The surface that the binder covers on this histidine phosphotransferase from Calocera is a group of helices with exposed hydrophobic side chains, bordered by an acidic loop and a proline-rich stretch near the N-terminus. Structures and outcomes alike come from computer prediction, with nothing measured in the laboratory.

The target sequence is: MSPPHPPRPPQLRKRRRRRPRKRERERQTRTYAHTSCSLSHPDGRHQAPAPVIDMDTFSQILEMDDDDTHEFSLSIVENYMEQAAATFDSMSAAVDAENLPELSRLGHFLKGSSAALGISQVQTGCEAMQYYGQLKRGANGTKMAPKEALDLITTLLAKIKEGHTEADKWLRDFYGVESWGSPEEE

The starting design, a three-helix minibinder of 65 residues, is: MSEEEKEEFVEELEEYLEELLEAMDPEDALKRLIELKRQYKEDGAGSKEVNRVFLRLYKRQLFRQ

Computed backbone of the complex, before any changes:
Amino acid sequence: MSPPHPPRPPQLRKRRRRRPRKRERERQTRTYAHTSCSLSHPDGRHQAPAPVIDMDTFSQILEMDDDDTHEFSLSIVENYMEQAAATFDSMSAAVDAENLPELSRLGHFLKGSSAALGISQVQTGCEAMQYYGQLKRGANGTKMAPKEALDLITTLLAKIKEGHTEADKWLRDFYGVESWGSPEEE
Amino acid sequence: MSEEEKEEFVEELEEYLEELLEAMDPEDALKRLIELKRQYKEDGAGSKEVNRVFLRLYKRQLFRQ
């Protein structure tokens, strides 16, 4: 027998005829940048610039905002930025300790939160770090020696930090902030 | 609605969401939270307290791996 299903969500009792919340205009989505990336095509062999932010993914987070203050999504992004900074420090320490299993664990962790926010360059780099920490070049990649993996991870960490810097700048511009606030703990 | 009724609703919501997240695959849980938050907003049931519950649970789910 399947596990029991959760109950229906609670409903707030209403005392008056409903008045739909007026939906406020979102803060501007980076429309031209996002759309331009889809158009980076077409003359063929030119580089296709990847978007800094995967807007299909990130817009799902924005849909949870109640209004154009973006209180909900901003709080998530602030928490992510704090967690990413701490994770980069841990990765640097793990490189110094030559701790490949730890590097794989840290890559897996940051990959997940980056994927959920649409921070694609960090997501992709962290996935590679996860495999390199397992002494593999990819999911189906050949094995490598620990020294080779550490050398690759050292270069990869710098590249991941560059992608993070680009996402940080994009998101600060999107929210109109110069620095991140302290995220709320519990 | 009274403050007591609002508090009871928020407590019920939090309990419901915690049970829901335990029953779901982690990837599905994030998507479900997004959908439920949107639904409460559309129904006019959003509030600062509701927002805080969703935010806490979404962050917990997001950063657990």

At the outset, the binder's first helix lies along target residues P7 to L12, its second meets target Q60 to D66, and its third crosses target F72, I76 and S113. Each round applies edits chosen by a script to the template, meaning the best design so far, and is judged against it. All edits are in the binder.

Round 1 makes L13Y in the first helix and L55N in the third, and the variant scores below the template. L55 rests against target F72, S75 and I76, whereas asparagine keeps only F72. Tyrosine at 13 loses the leucine's contact with target P10, and the binder shifts. A polar amide probably suits this greasy patch poorly, although either edit could be responsible.

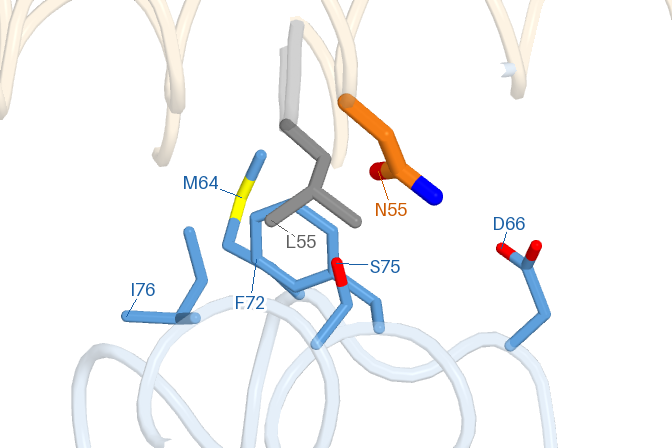
L55N with target M64, D66, F72, S75 and I76, showing the old side chain in gray, the new in orange and the target residues in blue. Throughout, dashed lines are the polar contacts of just the one model drawn; the text counts only contacts that most of the models share.

With D43A in the second helix and R56E in the third, computed binding goes up in round 2. Neither position has a steady contact with the target before or after, so direct contacts do not explain the gain. The binder does settle differently: L62 reaches target L117, Q65 meets target H108, and Y40 hydrogen bonds to the backbone of target P7. Both edits pass into the new template.

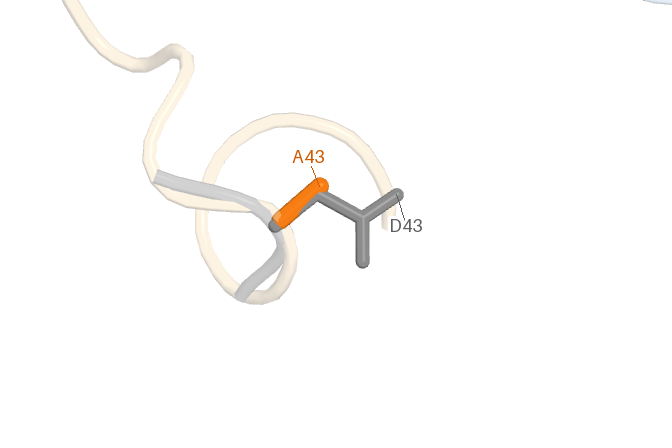
D43A, with the old binder laid onto the new pose and no target residue near enough to draw.

Round 3 pairs E5L in the first helix with F63L in the third and scores below the template. The ring of F63 lies against target Y80, Q83, F109 and S113, while leucine only grazes Q83 and F109. L5 picks up target P10 as the binder moves. The smaller side chain at 63 plausibly underfills a site suited to an aromatic ring.

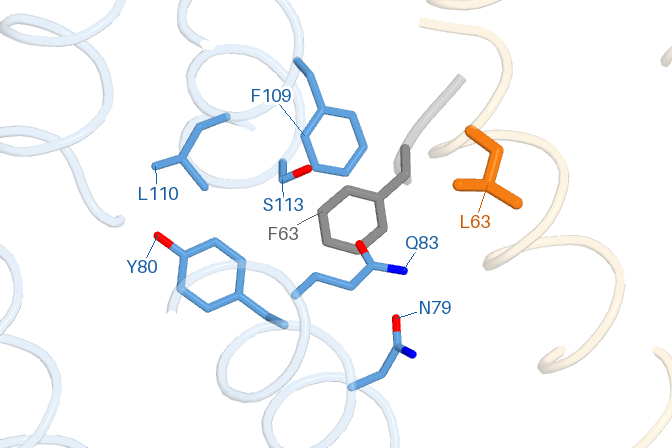
F63L among target N79, Y80, Q83, F109, L110 and S113.

In round 4, R32M, Y40F and Y58M leave computed binding about level, and the template is kept. In the third helix, Y58 contacts target I61, M64 and I76, and methionine exchanges I61 for F72. In the second, position 40 loses its hydroxyl and its bond to target P7, and position 32 loses a faint contact. This suggests that a flexible hydrophobic side chain can stand in for the ring at 58.

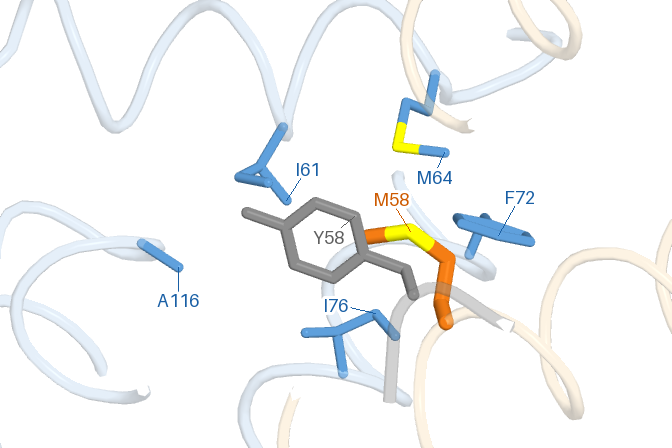
Y58M beside target I61, M64, F72, I76 and A116.

Round 5 introduces L20Y and L62Q, and computed binding goes down. L62, late in the third helix, sits against target S113 and L117. Glutamine instead hydrogen bonds to target N79 and S113, while Y20 in the first helix meets target P4 and P6. In the shifted pose, binder Y58 leaves target I61 and M64. The new hydrogen bonds apparently fail to repay the lost hydrophobic packing.

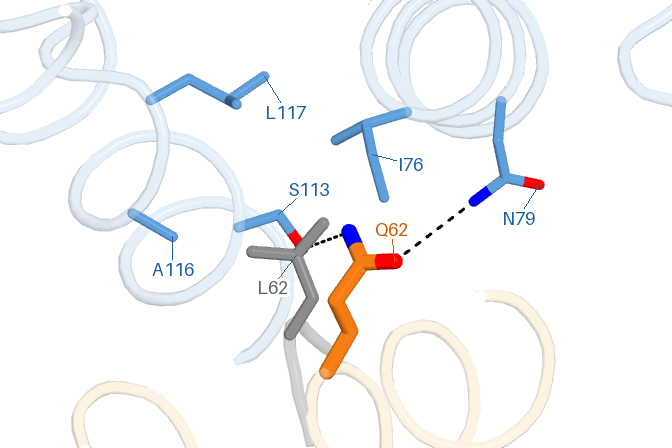
L62Q with target I76, N79, S113, A116 and L117.

The second-helix edits L30F and K41R put round 6 below the template. K41 hydrogen bonds to the backbone of target D65 and lies against D66, but arginine only brushes them. Phenylalanine at 30 makes fuller contact with target A116 than leucine does, while binder Q65 loses its packing against target H108. The cost cannot be assigned to either edit alone.

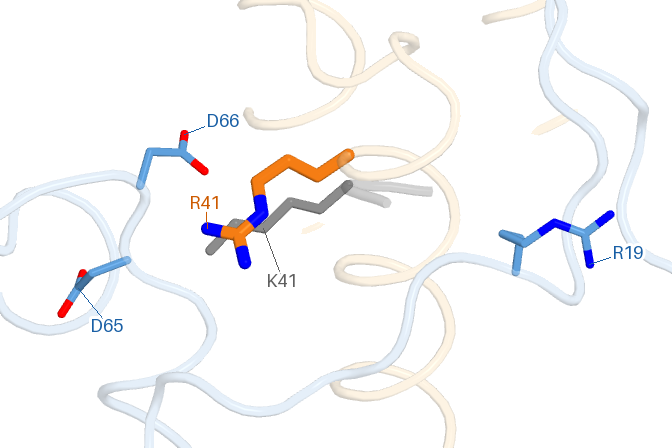
K41R near target R19, D65 and D66.

Round 7 combines E5Y, E12F and K41E, and it scores below the template. Neither new ring in the first helix finds a steady partner, and position 12 loses target P7. Glutamate at 41 gives up the lysine's hydrogen bond and brings a negative charge close to target D66, so repulsion is a likely contributor.

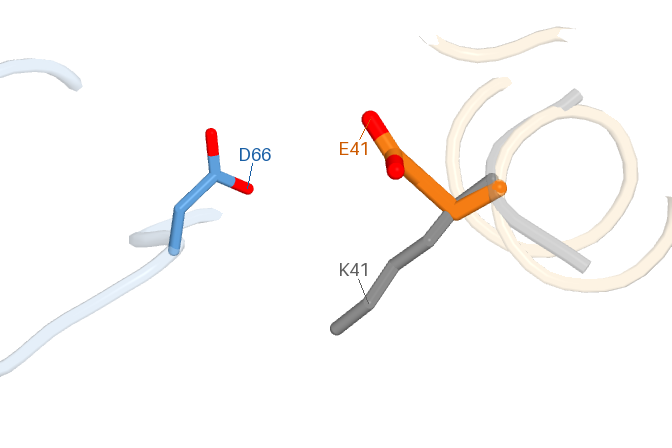
K41E and target D66, with the old binder laid onto the new pose.

After L20H, R32P and L62N in round 8, computed binding goes down sharply. Asparagine at 62 loses target L117 and scarcely reaches S113, and positions 20 and 32 lose their light contacts near the target's N-terminus. A short polar residue at 62 probably leaves hydrophobic surface uncovered. Proline, which lacks a backbone amide hydrogen, may also distort the second helix.

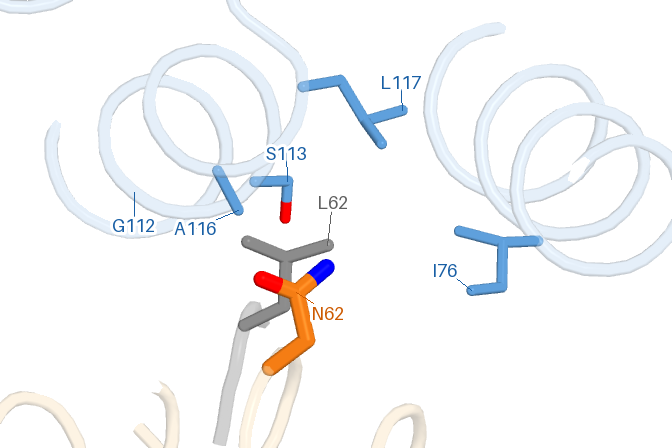
L62N with target I76, G112, S113, A116 and L117.

Round 9, carrying K37V and L62S, scores far below the template. In the template, K37 extends from the second helix across target M64 and F72, hydrogen bonds to the M64 backbone and forms a salt bridge with target D66. Valine can make neither polar interaction, and serine lacks the bulk that L62 offers target L117. The variant cannot be placed reliably on the target, so this explanation is inferred from the old contacts alone.

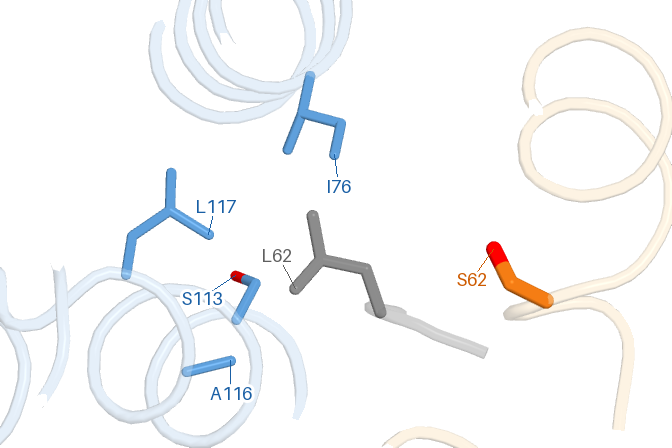
L62S with target I76, S113, A116 and L117, the variant laid onto the earlier design's pose.

Round 10 brings E12Y, F54Y and Q65T, and computed binding goes down. F54 in the third helix leans on target F72, which tyrosine hardly reaches. At the binder's C-terminus, threonine loses the glutamine's hydrogen bond to target H108 and only skims F109. Position 12 keeps its contact with target P7, making the other edits the likelier causes.

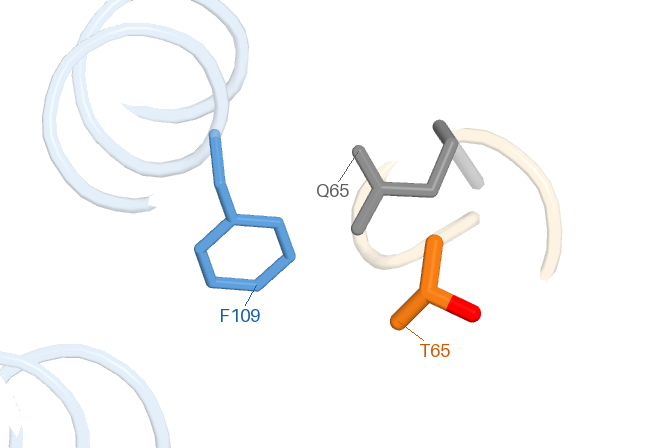
Q65T and target F109, with the old binder laid onto the new pose.

Together, E5K, F54M and L55F place round 11 far below the template. Methionine at 54 retains little contact with target F72, while F55 meets the same target residues as leucine and position 5 stays off the interface. Binder K37 also loses target F72, and binder K59 loses target S75. The bulkier ring may disturb its neighbours, though the contacts do not fully explain so large a drop.

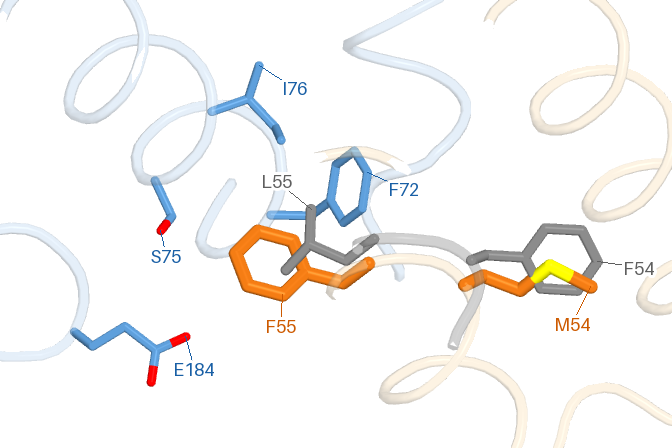
L55F and F54M with target F72, S75, I76 and E184.

In round 12 the edits are L30T, F54D and L55I, and computed binding goes down steeply. No dependable pose emerges, so the new contacts are unknown. Aspartate would put a charge where F54 meets target F72, an unfavorable exchange. Threonine replaces a leucine that just reaches target A116, and both it and isoleucine branch close to the backbone, which may make their helices less stable.

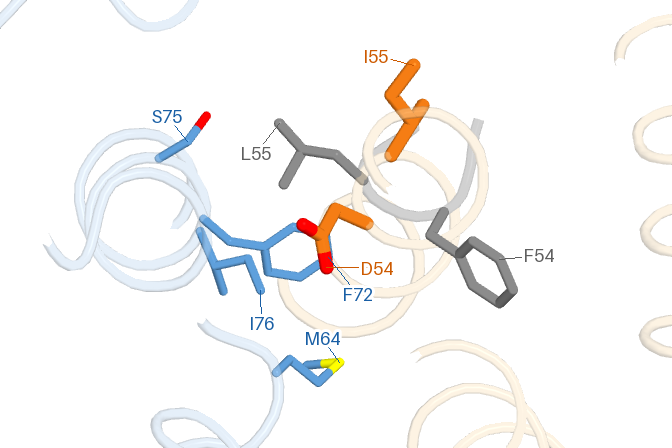
L55I and F54D with target M64, F72, S75 and I76, the variant laid onto the earlier design's pose.

Round 13 tries L13H and L62M and scores about even with the template, which stays in place. Methionine preserves the leucine's contacts with target S113 and L117 and adds I76, while histidine gives up only a marginal contact with target P7. Set beside glutamine, asparagine and serine, this suggests that position 62 needs a sizeable hydrophobic side chain, though not necessarily leucine.

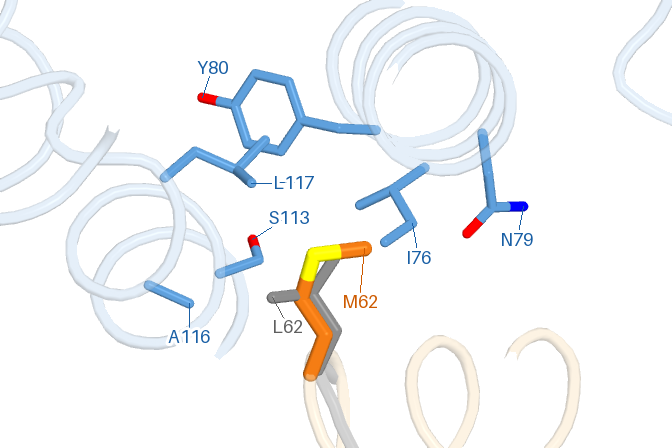
L62M among target I76, N79, Y80, S113, A116 and L117.

With F54A and L55E, round 14 scores below the template. Alanine still touches target F72 in a shifted pose, but glutamate trades the leucine's packing against target F72, S75 and I76 for a hydrogen bond to S75. Binder K59 loses its own bond to that serine. As in round 5, a polar contact seems a poor replacement for hydrophobic cover.

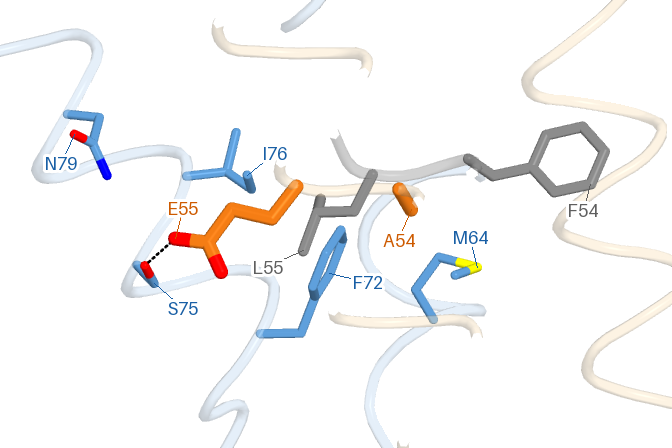
L55E and F54A with target M64, F72, S75, I76 and N79.

Round 15 makes M1P, F9E and K41R, and computed binding goes up. M1 at the binder's N-terminus touches target P10 and F9 in the first helix lies along target P7 to P10, but neither replacement holds a steady contact. Arginine at 41 hydrogen bonds to the backbone of target E63, where lysine uses D65. Since K41R also appears in the lower-scoring round 6, it cannot simply take the credit, and the contacts leave the gain unexplained. All three edits enter the template.

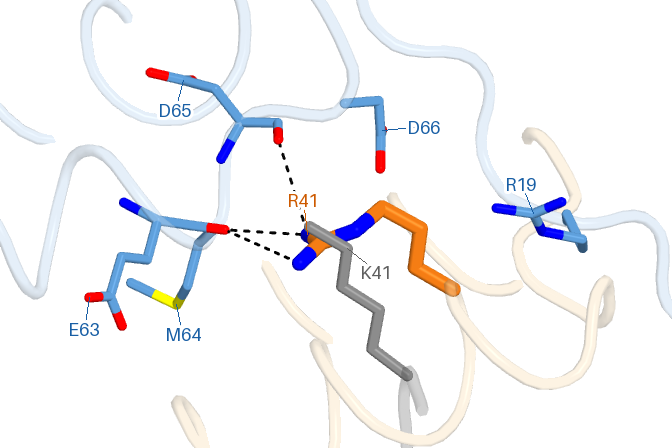
K41R with target R19, E63, M64, D65 and D66.

Round 16 applies L30F, E42A and K59R and scores far below the new template. K59 in the third helix hydrogen bonds to target S75, whereas arginine bonds to target N79 and forms salt bridges with E82 and E185. Position 30 moves from the edge of target A116 onto F109, G112 and S113, and position 42 remains out of contact. As the binder shifts, its K37 loses the salt bridge to target D66 and its Y58 leaves target I61 and M64. The new contacts appear to come at the expense of more useful ones.

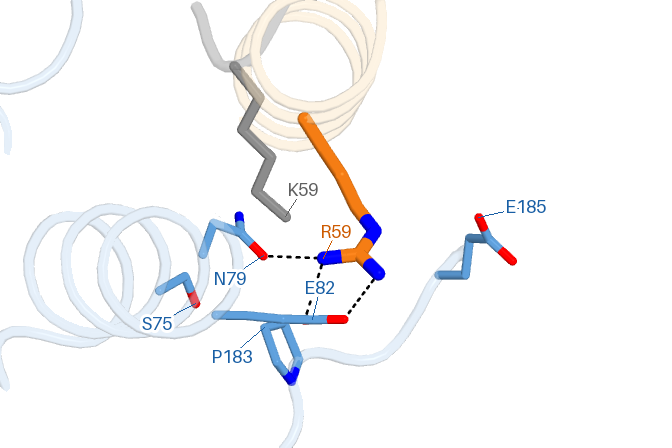
K59R with target S75, N79, E82, P183 and E185.

The best design overall is that of round 15, which carries M1P, F9E, K41R, D43A and R56E. It scores above the starting design, and its interface is predicted with confidence.

Its sequence is: PSEEEKEEEVEELEEYLEELLEAMDPEDALKRLIELKRQYREAGAGSKEVNRVFLELYKRQLFRQ

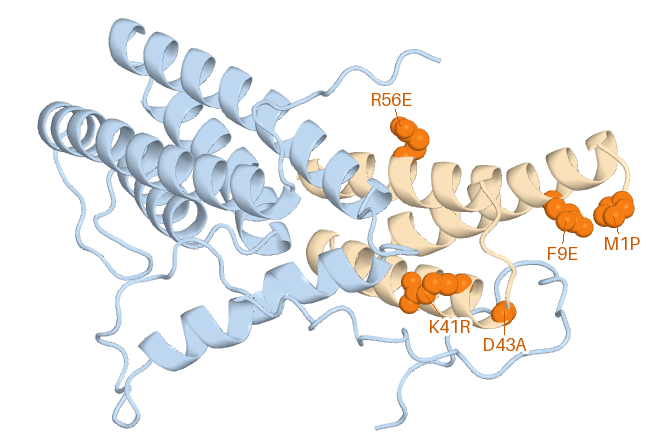
The whole final complex, with the target in pale blue, the binder in pale orange and the side chains that differ from the start as orange spheres.

Against this target, the predictions favor a binder whose third helix presents a closely fitted hydrophobic face, although the grouped edits make each preference an inference. That face has phenylalanine at 54 and leucine at 55 over target F72, with L55 also covering I76. It takes tyrosine or methionine at 58 against target M64 and I76, leucine or methionine at 62 against target S113 and L117, and phenylalanine at 63 beside target Y80 and F109. Binder I34, which is never edited, adds cover over target Q60 and M64.

Around this core, the favored designs keep lysine at 37 to pair with target D66, lysine or arginine at 41 to bond with the target backbone nearby, and lysine at 59 beside target S75. Several contacts with the target's proline-rich stretch appear dispensable. The predictions disfavor small or polar residues at 54, 55 and 62, a larger ring at 55, a smaller side chain at 63, a negative charge at 41, and added bulk or salt bridges that draw the binder away from its hydrophobic contacts.